The binder, a nanobody, covered a largely helical surface of a PH domain-containing protein from Mariprofundus, along with a neighbouring loop and strand. Computation, not experiment, supplied every structure and every verdict on whether binding rose, fell or held steady.

Target sequence: MPESQSTFIWYHAENLNMSEMKKWLKLVKEQTGAECRLYVRRKEGKTTFMESYADISPATTMAIEGLAAAHPLFNGISRRAESFLRIDEL

Starting nanobody, numbered sequentially along the chain: QVQLQESGGGLVQAGGSLRLSCAASGSILSKNVMGWYRQAPGKQRELVAAIDSSGDIGYANSVKGRFTISRDNAANTVYLQMNSLKPEDTAVYYCNVRNIYRSGGSYNYWGQGTQVTVSS

A model of the two together, with the target as the first chain:
Amino acid sequence: MPESQSTFIWYHAENLNMSEMKKWLKLVKEQTGAECRLYVRRKEGKTTFMESYADISPATTMAIEGLAAAHPLFNGISRRAESFLRIDEL
Amino acid sequence: QVQLQESGGGLVQAGGSLRLSCAASGSILSKNVMGWYRQAPGKQRELVAAIDSSGDIGYANSVKGRFTISRDNAANTVYLQMNSLKPEDTAVYYCNVRNIYRSGGSYNYWGQGTQVTVSS
């Protein structure tokens, strides 16, 4: 049973083609089942993307990053993955 | 700064087994992910399996239940046990090592590959 873990993968990248990004996210869903919400921030001349995956297992995170490591879209792009447990009650 | 040497490929009949090995040498991060990828003619390189230095494992759906990845951290060596081989498993198999905390970047090294051919 997967824990309620969310994984956030962020990276600095300029000039990523959004058509290629859509193909990437489709591949991730097809190969791992994981659905991404994609975010971007542009600040101080830097563009940062964040892939957000709710409620996925550590094995799924490993698979996503394994796909990315071989994907030419991310050549020269350093992806950071961080995972958090969701807090439902405060 | 990191060299990867694959071995164990070859020709095998469908239903057979092979065991691949990959030894990493050079400046190896203690926290890393090692993995196996494959590339068939006319296709893109795809993930087969990955294992991190803590022993967490991910498999591609197409190989689950047939392939097993393992590693020897002291030897910086990763293995792929391939059972119930099918002709569609025919490919060049590549070993990879990367940073456990960052996918991509400068610490992302590949071997030269070893051919696996599965005859029908």
């Amino acid at each position: 049973m997967p824990e309620s873990q969310s994984t956030f993968i962020w990276y600095h990248a300029e000039n990523l083609n959004m058509s290629e990004m859509k193909k990437w996210l489709k591949l991730v869903k097809e190969q791992t089942g994981a659905e991404c919400r994609l975010y971007v921030r542009r600040k101080e001349g830097k563009t940062t993307f964040m892939e957000s995956y709710a409620d996925i297992s550590p094995a799924t995170t490993m698979a996503i990053e394994g796909l990315a490591a071989a994907h030419p879209l991310f050549n020269g792009i350093s992806r950071r993955a961080e995972s958090f447990l969701r807090i439902d009650e405060l | 700064q990191v060299q990867l040497q694959e071995s164990g490929g070859g020709l095998v009949q469908a239903g057979g087994s092979l065991r691949l090995s990959c030894a990493a040498s050079g400046s190896i991060l203690s926290k890393n992910v090692m993995g196996w990828y494959r590339q068939a003619p006319g296709k893109q390189r795809e993930l087969v399996a990955a294992i991190d230095s803590s022993g967490d494992i991910g498999y591609a759906n197409s190989v689950k239940g047939r392939f097993t990845i393992s590693r020897d951290n002291a030897a910086n060596t990763v293995y792929l046990q391939m059972n119930s081989l099918k002709p569609e498993d025919t490919a060049v198999y590549y070993c990879n090592v990367r940073n456990i905390y960052r996918s991509g970047g400068s610490y992302n090294y590949w071997g030269q590959g070893t051919q696996v051919t599965v005859s029908s």

At the start, the binder's Val33, Ala50 and Asp52 gathered around target Met62. Its framework residues Tyr37, Leu47 and Trp110 covered the helix from target Ala63 to Ala70, while CDR3 reached target Glu65, Ala69, Ser78 and Arg79. Each mutant was compared with the reference, the best design up to that point.

## Mutant 1: V33I

V33I, in CDR1, was expected to hurt binding. Binder Val33 had rested against target Met62, but with isoleucine the complex could not be modelled reliably. Even one extra carbon may have crowded this spot.

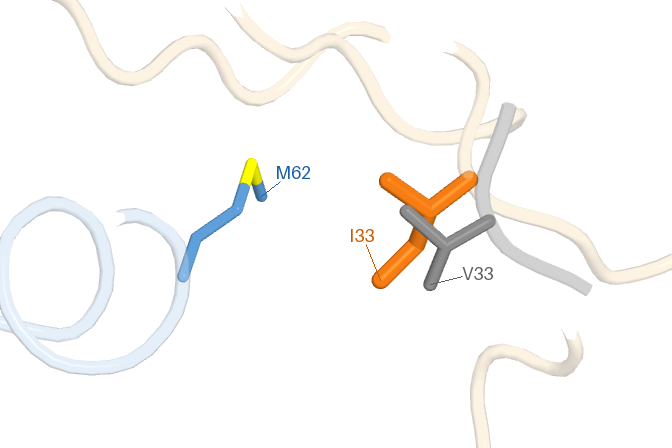
V33I beside target Met62, with the old side chain gray, the new one orange and the target's residues blue. In every panel, a dashed line is a polar contact in that particular model; a bond that most other predictions lack is treated as absent in the text.

## Mutant 2: M34R, D56Y, N108D

Together, M34R, D56Y and N108D were expected to hurt badly, and no dependable binding arrangement emerged. In the binder, Met34 had made no lasting target contact, Asp56 had grazed target Met62, and Asn108 had hydrogen-bonded to the backbone of target Ala69. Aspartate cannot donate such a bond, but the loss could not be assigned to any one mutation.

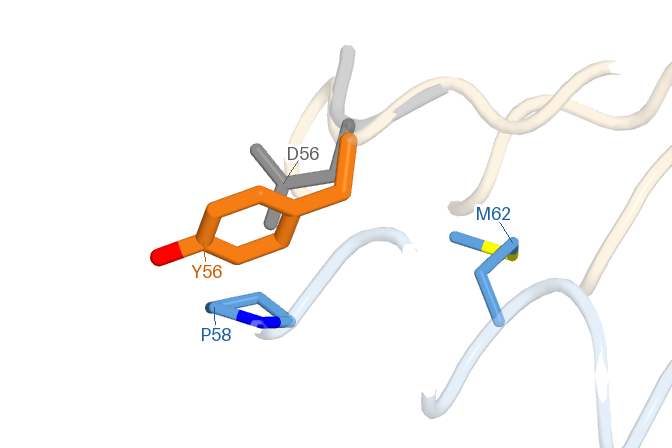
D56Y near target Pro58 and Met62, with the mutant laid onto the earlier design's pose.

## Mutant 3: N99E

The CDR3 mutation N99E was expected to hurt. Binder Asn99 had no consistent contact with the target, and the mutant's placement was uncertain, so the contacts offered no explanation.

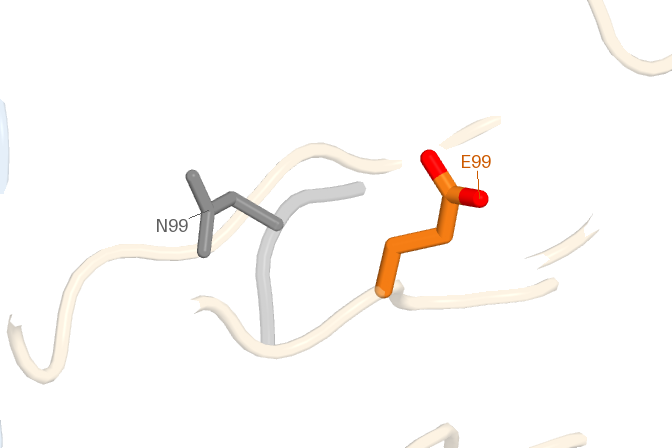
N99E, with no target residue close enough to be drawn.

## Mutant 4: D52N, N99E, Y107T

Combining D52N, N99E and Y107T was expected to help, and this mutant became the reference. Binder Asn52 lay against target Met62 as aspartate had, while positions 99 and 107 still made no lasting contact.

The binder shifted, however. Its Arg98 gained a hydrogen bond to the backbone of target Met62, Gly104 paired backbone to backbone with target Ala81, and Trp110 met target Ala69. Binder Arg102 lost its hydrogen bond to target Ser78, and Ser103 its bonds to the backbone of target Glu65 and Arg79. No single mutation could be credited, and N99E, unfavorable alone, was carried forward with the others.

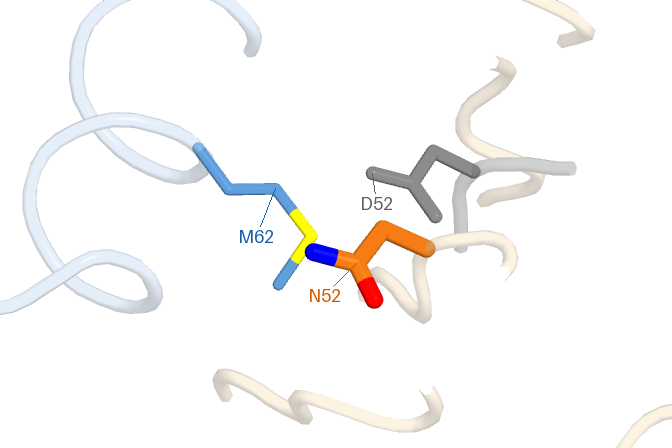
D52N next to target Met62.

## Mutant 5: S106V

S106V was expected to hurt severely. Binder Ser106, in CDR3, had only brushed target Arg79, yet valine left no trustworthy model of the complex. The branched side chain may have disturbed the loop's shape, since so faint a contact hardly explained the loss.

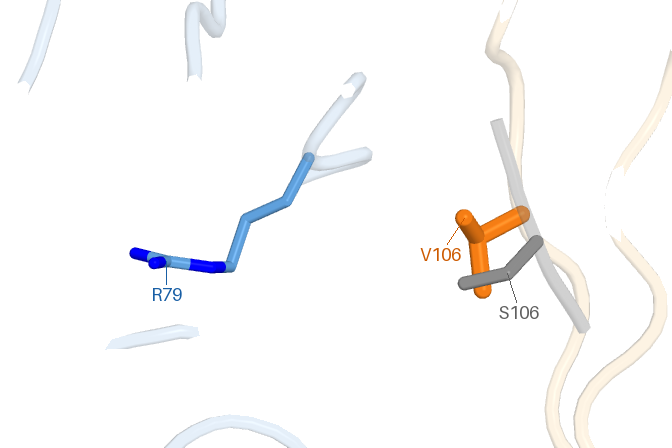
S106V near target Arg79.

## Mutant 6: N108Q

Lengthening a CDR3 amide with N108Q was expected to hurt. Binder Asn108 now only skimmed target Ala69, and glutamine reached its backbone to form a hydrogen bond. But binder Arg98 lost its bond to target Met62, and Trp110 came away from target Ala69. The new bond apparently cost more than it returned.

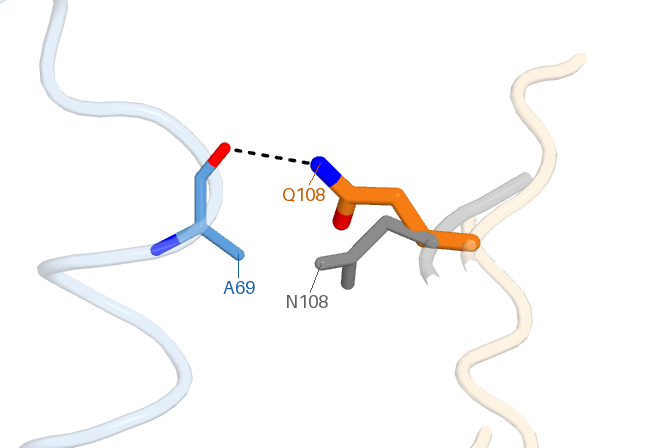
N108Q beside target Ala69.

## Mutant 7: D56N

D56N, in CDR2, was expected to help and was carried into the reference. Binder Asp56 had lightly touched target Pro58 and Met62, and asparagine also brushed Ala59. Meanwhile binder Leu47 lost contact with target Ala63, and Trp110 with target Ala70. A neutral amide may have suited this nonpolar patch in that design, though the contacts did not clearly account for the gain.

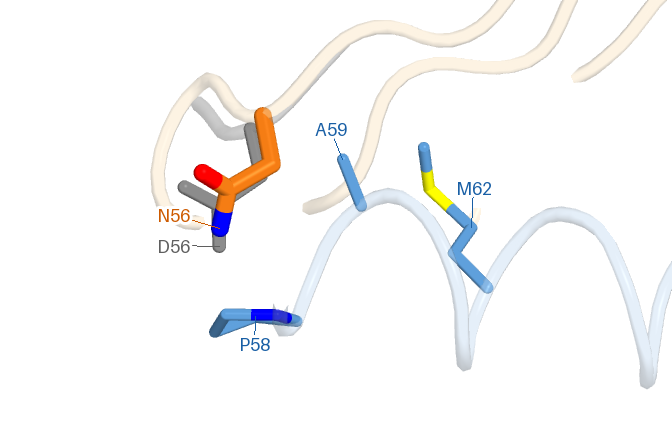
D56N near target Pro58, Ala59 and Met62.

## Mutant 8: R98G

Removing a CDR3 side chain with R98G was expected to hurt greatly. Binder Arg98 had hydrogen-bonded to the backbone of target Met62 and lain along Glu65, whose negative charge complements arginine. Glycine could supply neither interaction, and the binder found no convincing position.

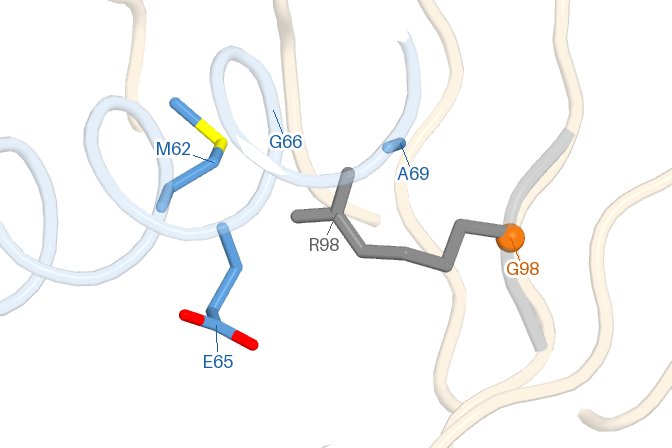
R98G facing target Met62, Glu65, Gly66 and Ala69, with the mutant laid onto the earlier design's pose.

## Mutant 9: R98W

R98W was also expected to hurt greatly. With tryptophan replacing the binder arginine that had engaged target Met62 and Glu65, the complex was again uncertain. Since neither a tiny nor a bulky residue substituted, arginine's flexible reach, charge and hydrogen bonding probably mattered more than volume.

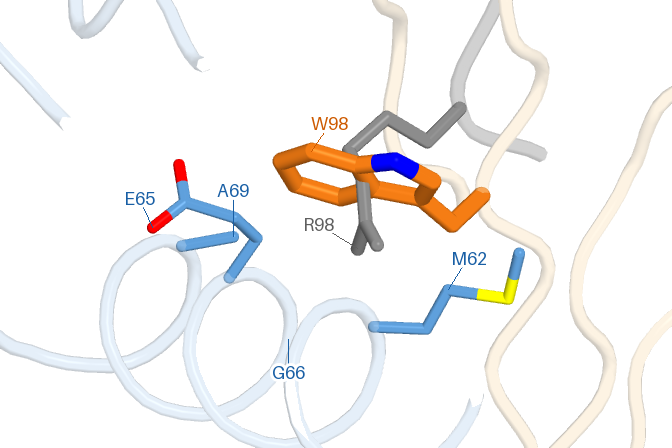
R98W facing target Met62, Glu65, Gly66 and Ala69.

## Mutant 10: G58F

G58F, in CDR2, was expected to help substantially, and it gave the new reference. Binder Gly58 had scarcely reached target Met62, whereas phenylalanine settled against target Gln31 and Ala63. The ring likely covered surface that glycine had left open, linking two helical segments of the target.

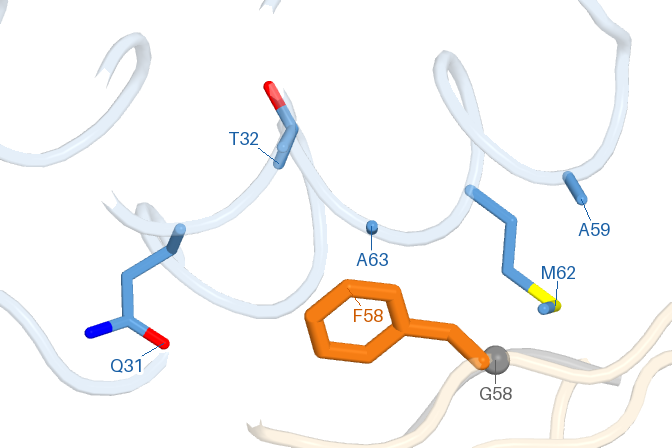
G58F among target Gln31, Thr32, Ala59, Met62 and Ala63.

## Mutant 11: F58I

Replacing that ring through F58I was expected to hurt. Binder Ile58 contacted target Ala59, Met62 and Ala63 but no longer Gln31, and binder Asn56 lost its contact with target Ala59. Hydrophobicity alone seemed insufficient without the ring's reach and flat face.

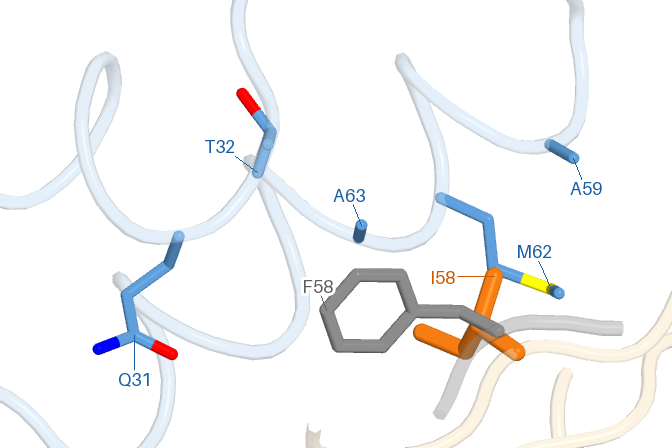
F58I among target Gln31, Thr32, Ala59, Met62 and Ala63.

## Mutant 12: N52D, S103G, S106A

N52D, S103G and S106A together were expected to make little difference, so the reference stood. Binder Asp52 stayed against target Met62, and Ala106 brushed target Arg79 as serine had. Binder Ser103 had skimmed target Arg80 and Glu82, while glycine bonded through its backbone to Arg80. Binder Asn61 gained a hydrogen bond to the backbone of target Glu30, but Trp110 left target Ala69. Gains and losses may have cancelled.

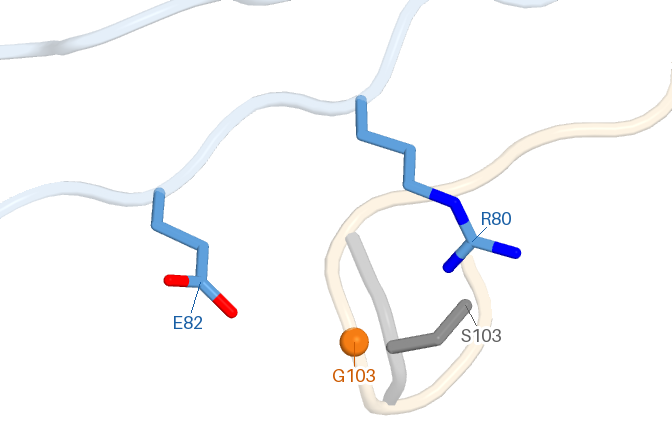
S103G near target Arg80 and Glu82.

## Mutant 13: N56D

The reversal N56D was expected to leave binding about unchanged and was not kept. Aspartate rested on target Ala59 just as binder Asn56 had. The earlier advantage of asparagine therefore seemed to depend on context, and was not evident with binder Phe58 present.

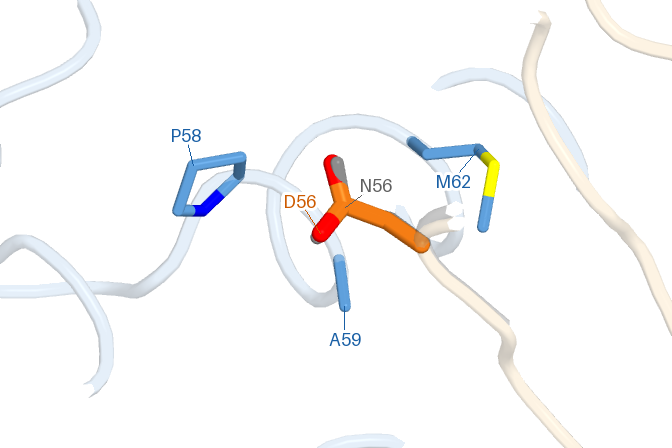
N56D near target Pro58, Ala59 and Met62.

## Mutant 14: V33F, N56Q, I57L

The set V33F, N56Q and I57L was expected to hurt. In the binder, Phe33 kept valine's contact with target Met62, Gln56 added target Pro58 to Ala59, and Leu57 grazed target Ala59 and Met62 as isoleucine had. Binder Asn61 also bonded to the backbone of target Glu30. These added contacts did not explain the decline. Crowding at position 33 would fit V33I, but was not isolated here.

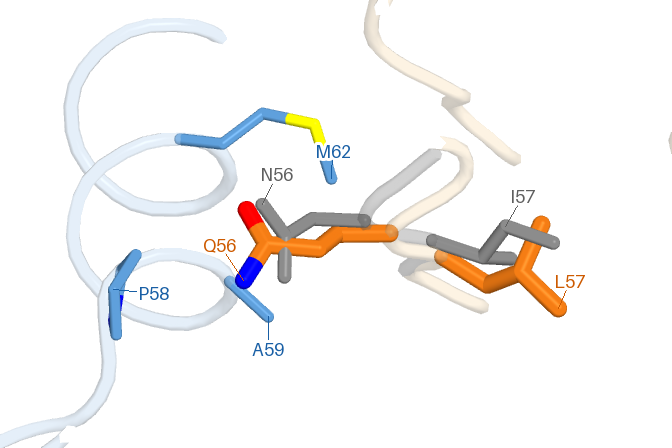
N56Q and I57L near target Pro58, Ala59 and Met62.

## Mutant 15: F58L, S103A, G105L

F58L, S103A and G105L were jointly expected to hurt a great deal. Binder Leu58 met target Met62 and Ala63 but gave up Gln31, and Asn56 lost target Ala59, echoing F58I. In CDR3, Ala103 added a faint touch on target Trp10 to those on Arg80 and Glu82. Leu105 leaned on target Arg80, which glycine had only brushed, and the Gly104 backbone bonded to target Glu82. Losing the ring plausibly contributed, though the CDR3 mutations may have shared the blame.

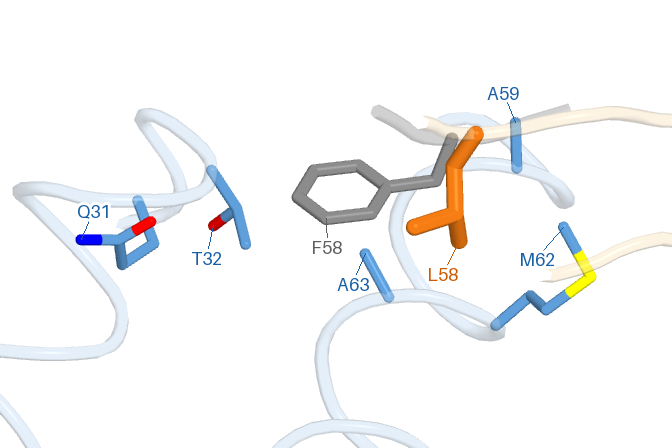
F58L among target Gln31, Thr32, Ala59, Met62 and Ala63.

## Mutant 16: A50H

A50H, in CDR2, was expected to hurt heavily. Histidine contacted target Met62 as binder Ala50 had, but binder Trp110 lost target Ala69. The larger, polar ring probably fitted poorly against the helix and unsettled the packing farther along it.

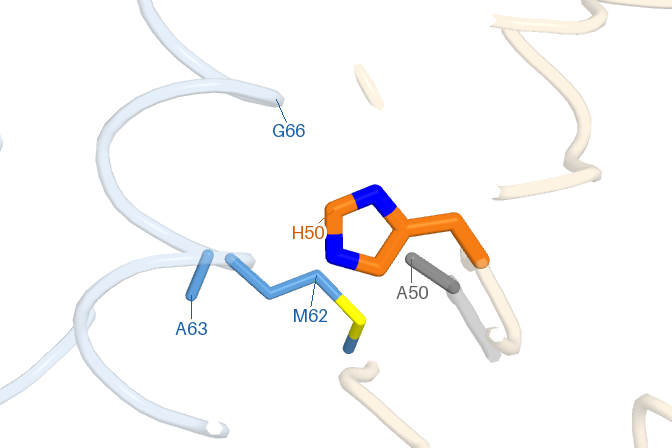
A50H facing target Met62, Ala63 and Gly66.

## What the predictions favored

Mutant 10 was the best design overall. It carried D52N, D56N, G58F, N99E and Y107T, had a confidently modelled interface, and was predicted to bind far better than the starting nanobody.

Final sequence: QVQLQESGGGLVQAGGSLRLSCAASGSILSKNVMGWYRQAPGKQRELVAAINSSGNIFYANSVKGRFTISRDNAANTVYLQMNSLKPEDTAVYYCNVREIYRSGGSTNYWGQGTQVTVSS

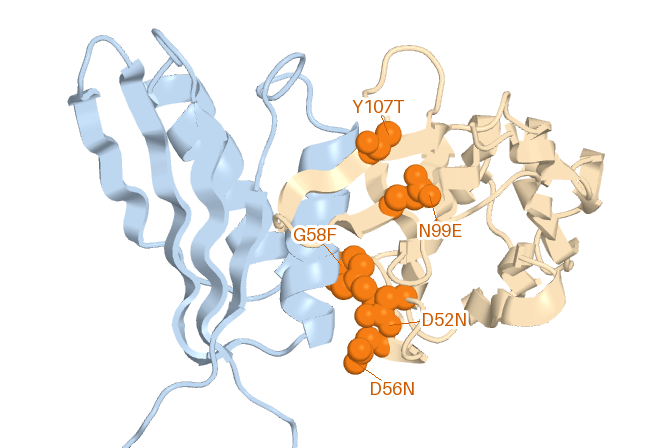
The whole final complex, with the target pale blue, the binder pale orange and the side chains that differ from the start as orange spheres.

The predictions favored a close fit around target Met62, with compact side chains at binder Val33 and Ala50 and with Asn52 alongside. They favored an aromatic ring at binder position 58, spanning target Gln31 and Ala63, and arginine at 98, engaging the target's Met62 backbone and Glu65. Binder position 56 accepted asparagine or aspartate against target Ala59 once Phe58 was present.

The unchanged framework residues Tyr37, Gln44, Arg45, Leu47 and Trp110 covered target Gly66, Leu67, Ala69, Ala70 and Pro72, and binder Gly104 paired with the backbone of target Ala81. In the binder, the predictions argued against enlarging positions 33 or 50, replacing Arg98, trading Phe58 for an aliphatic residue, placing valine at 106, or lengthening Asn108 for a hydrogen bond at its neighbours' expense.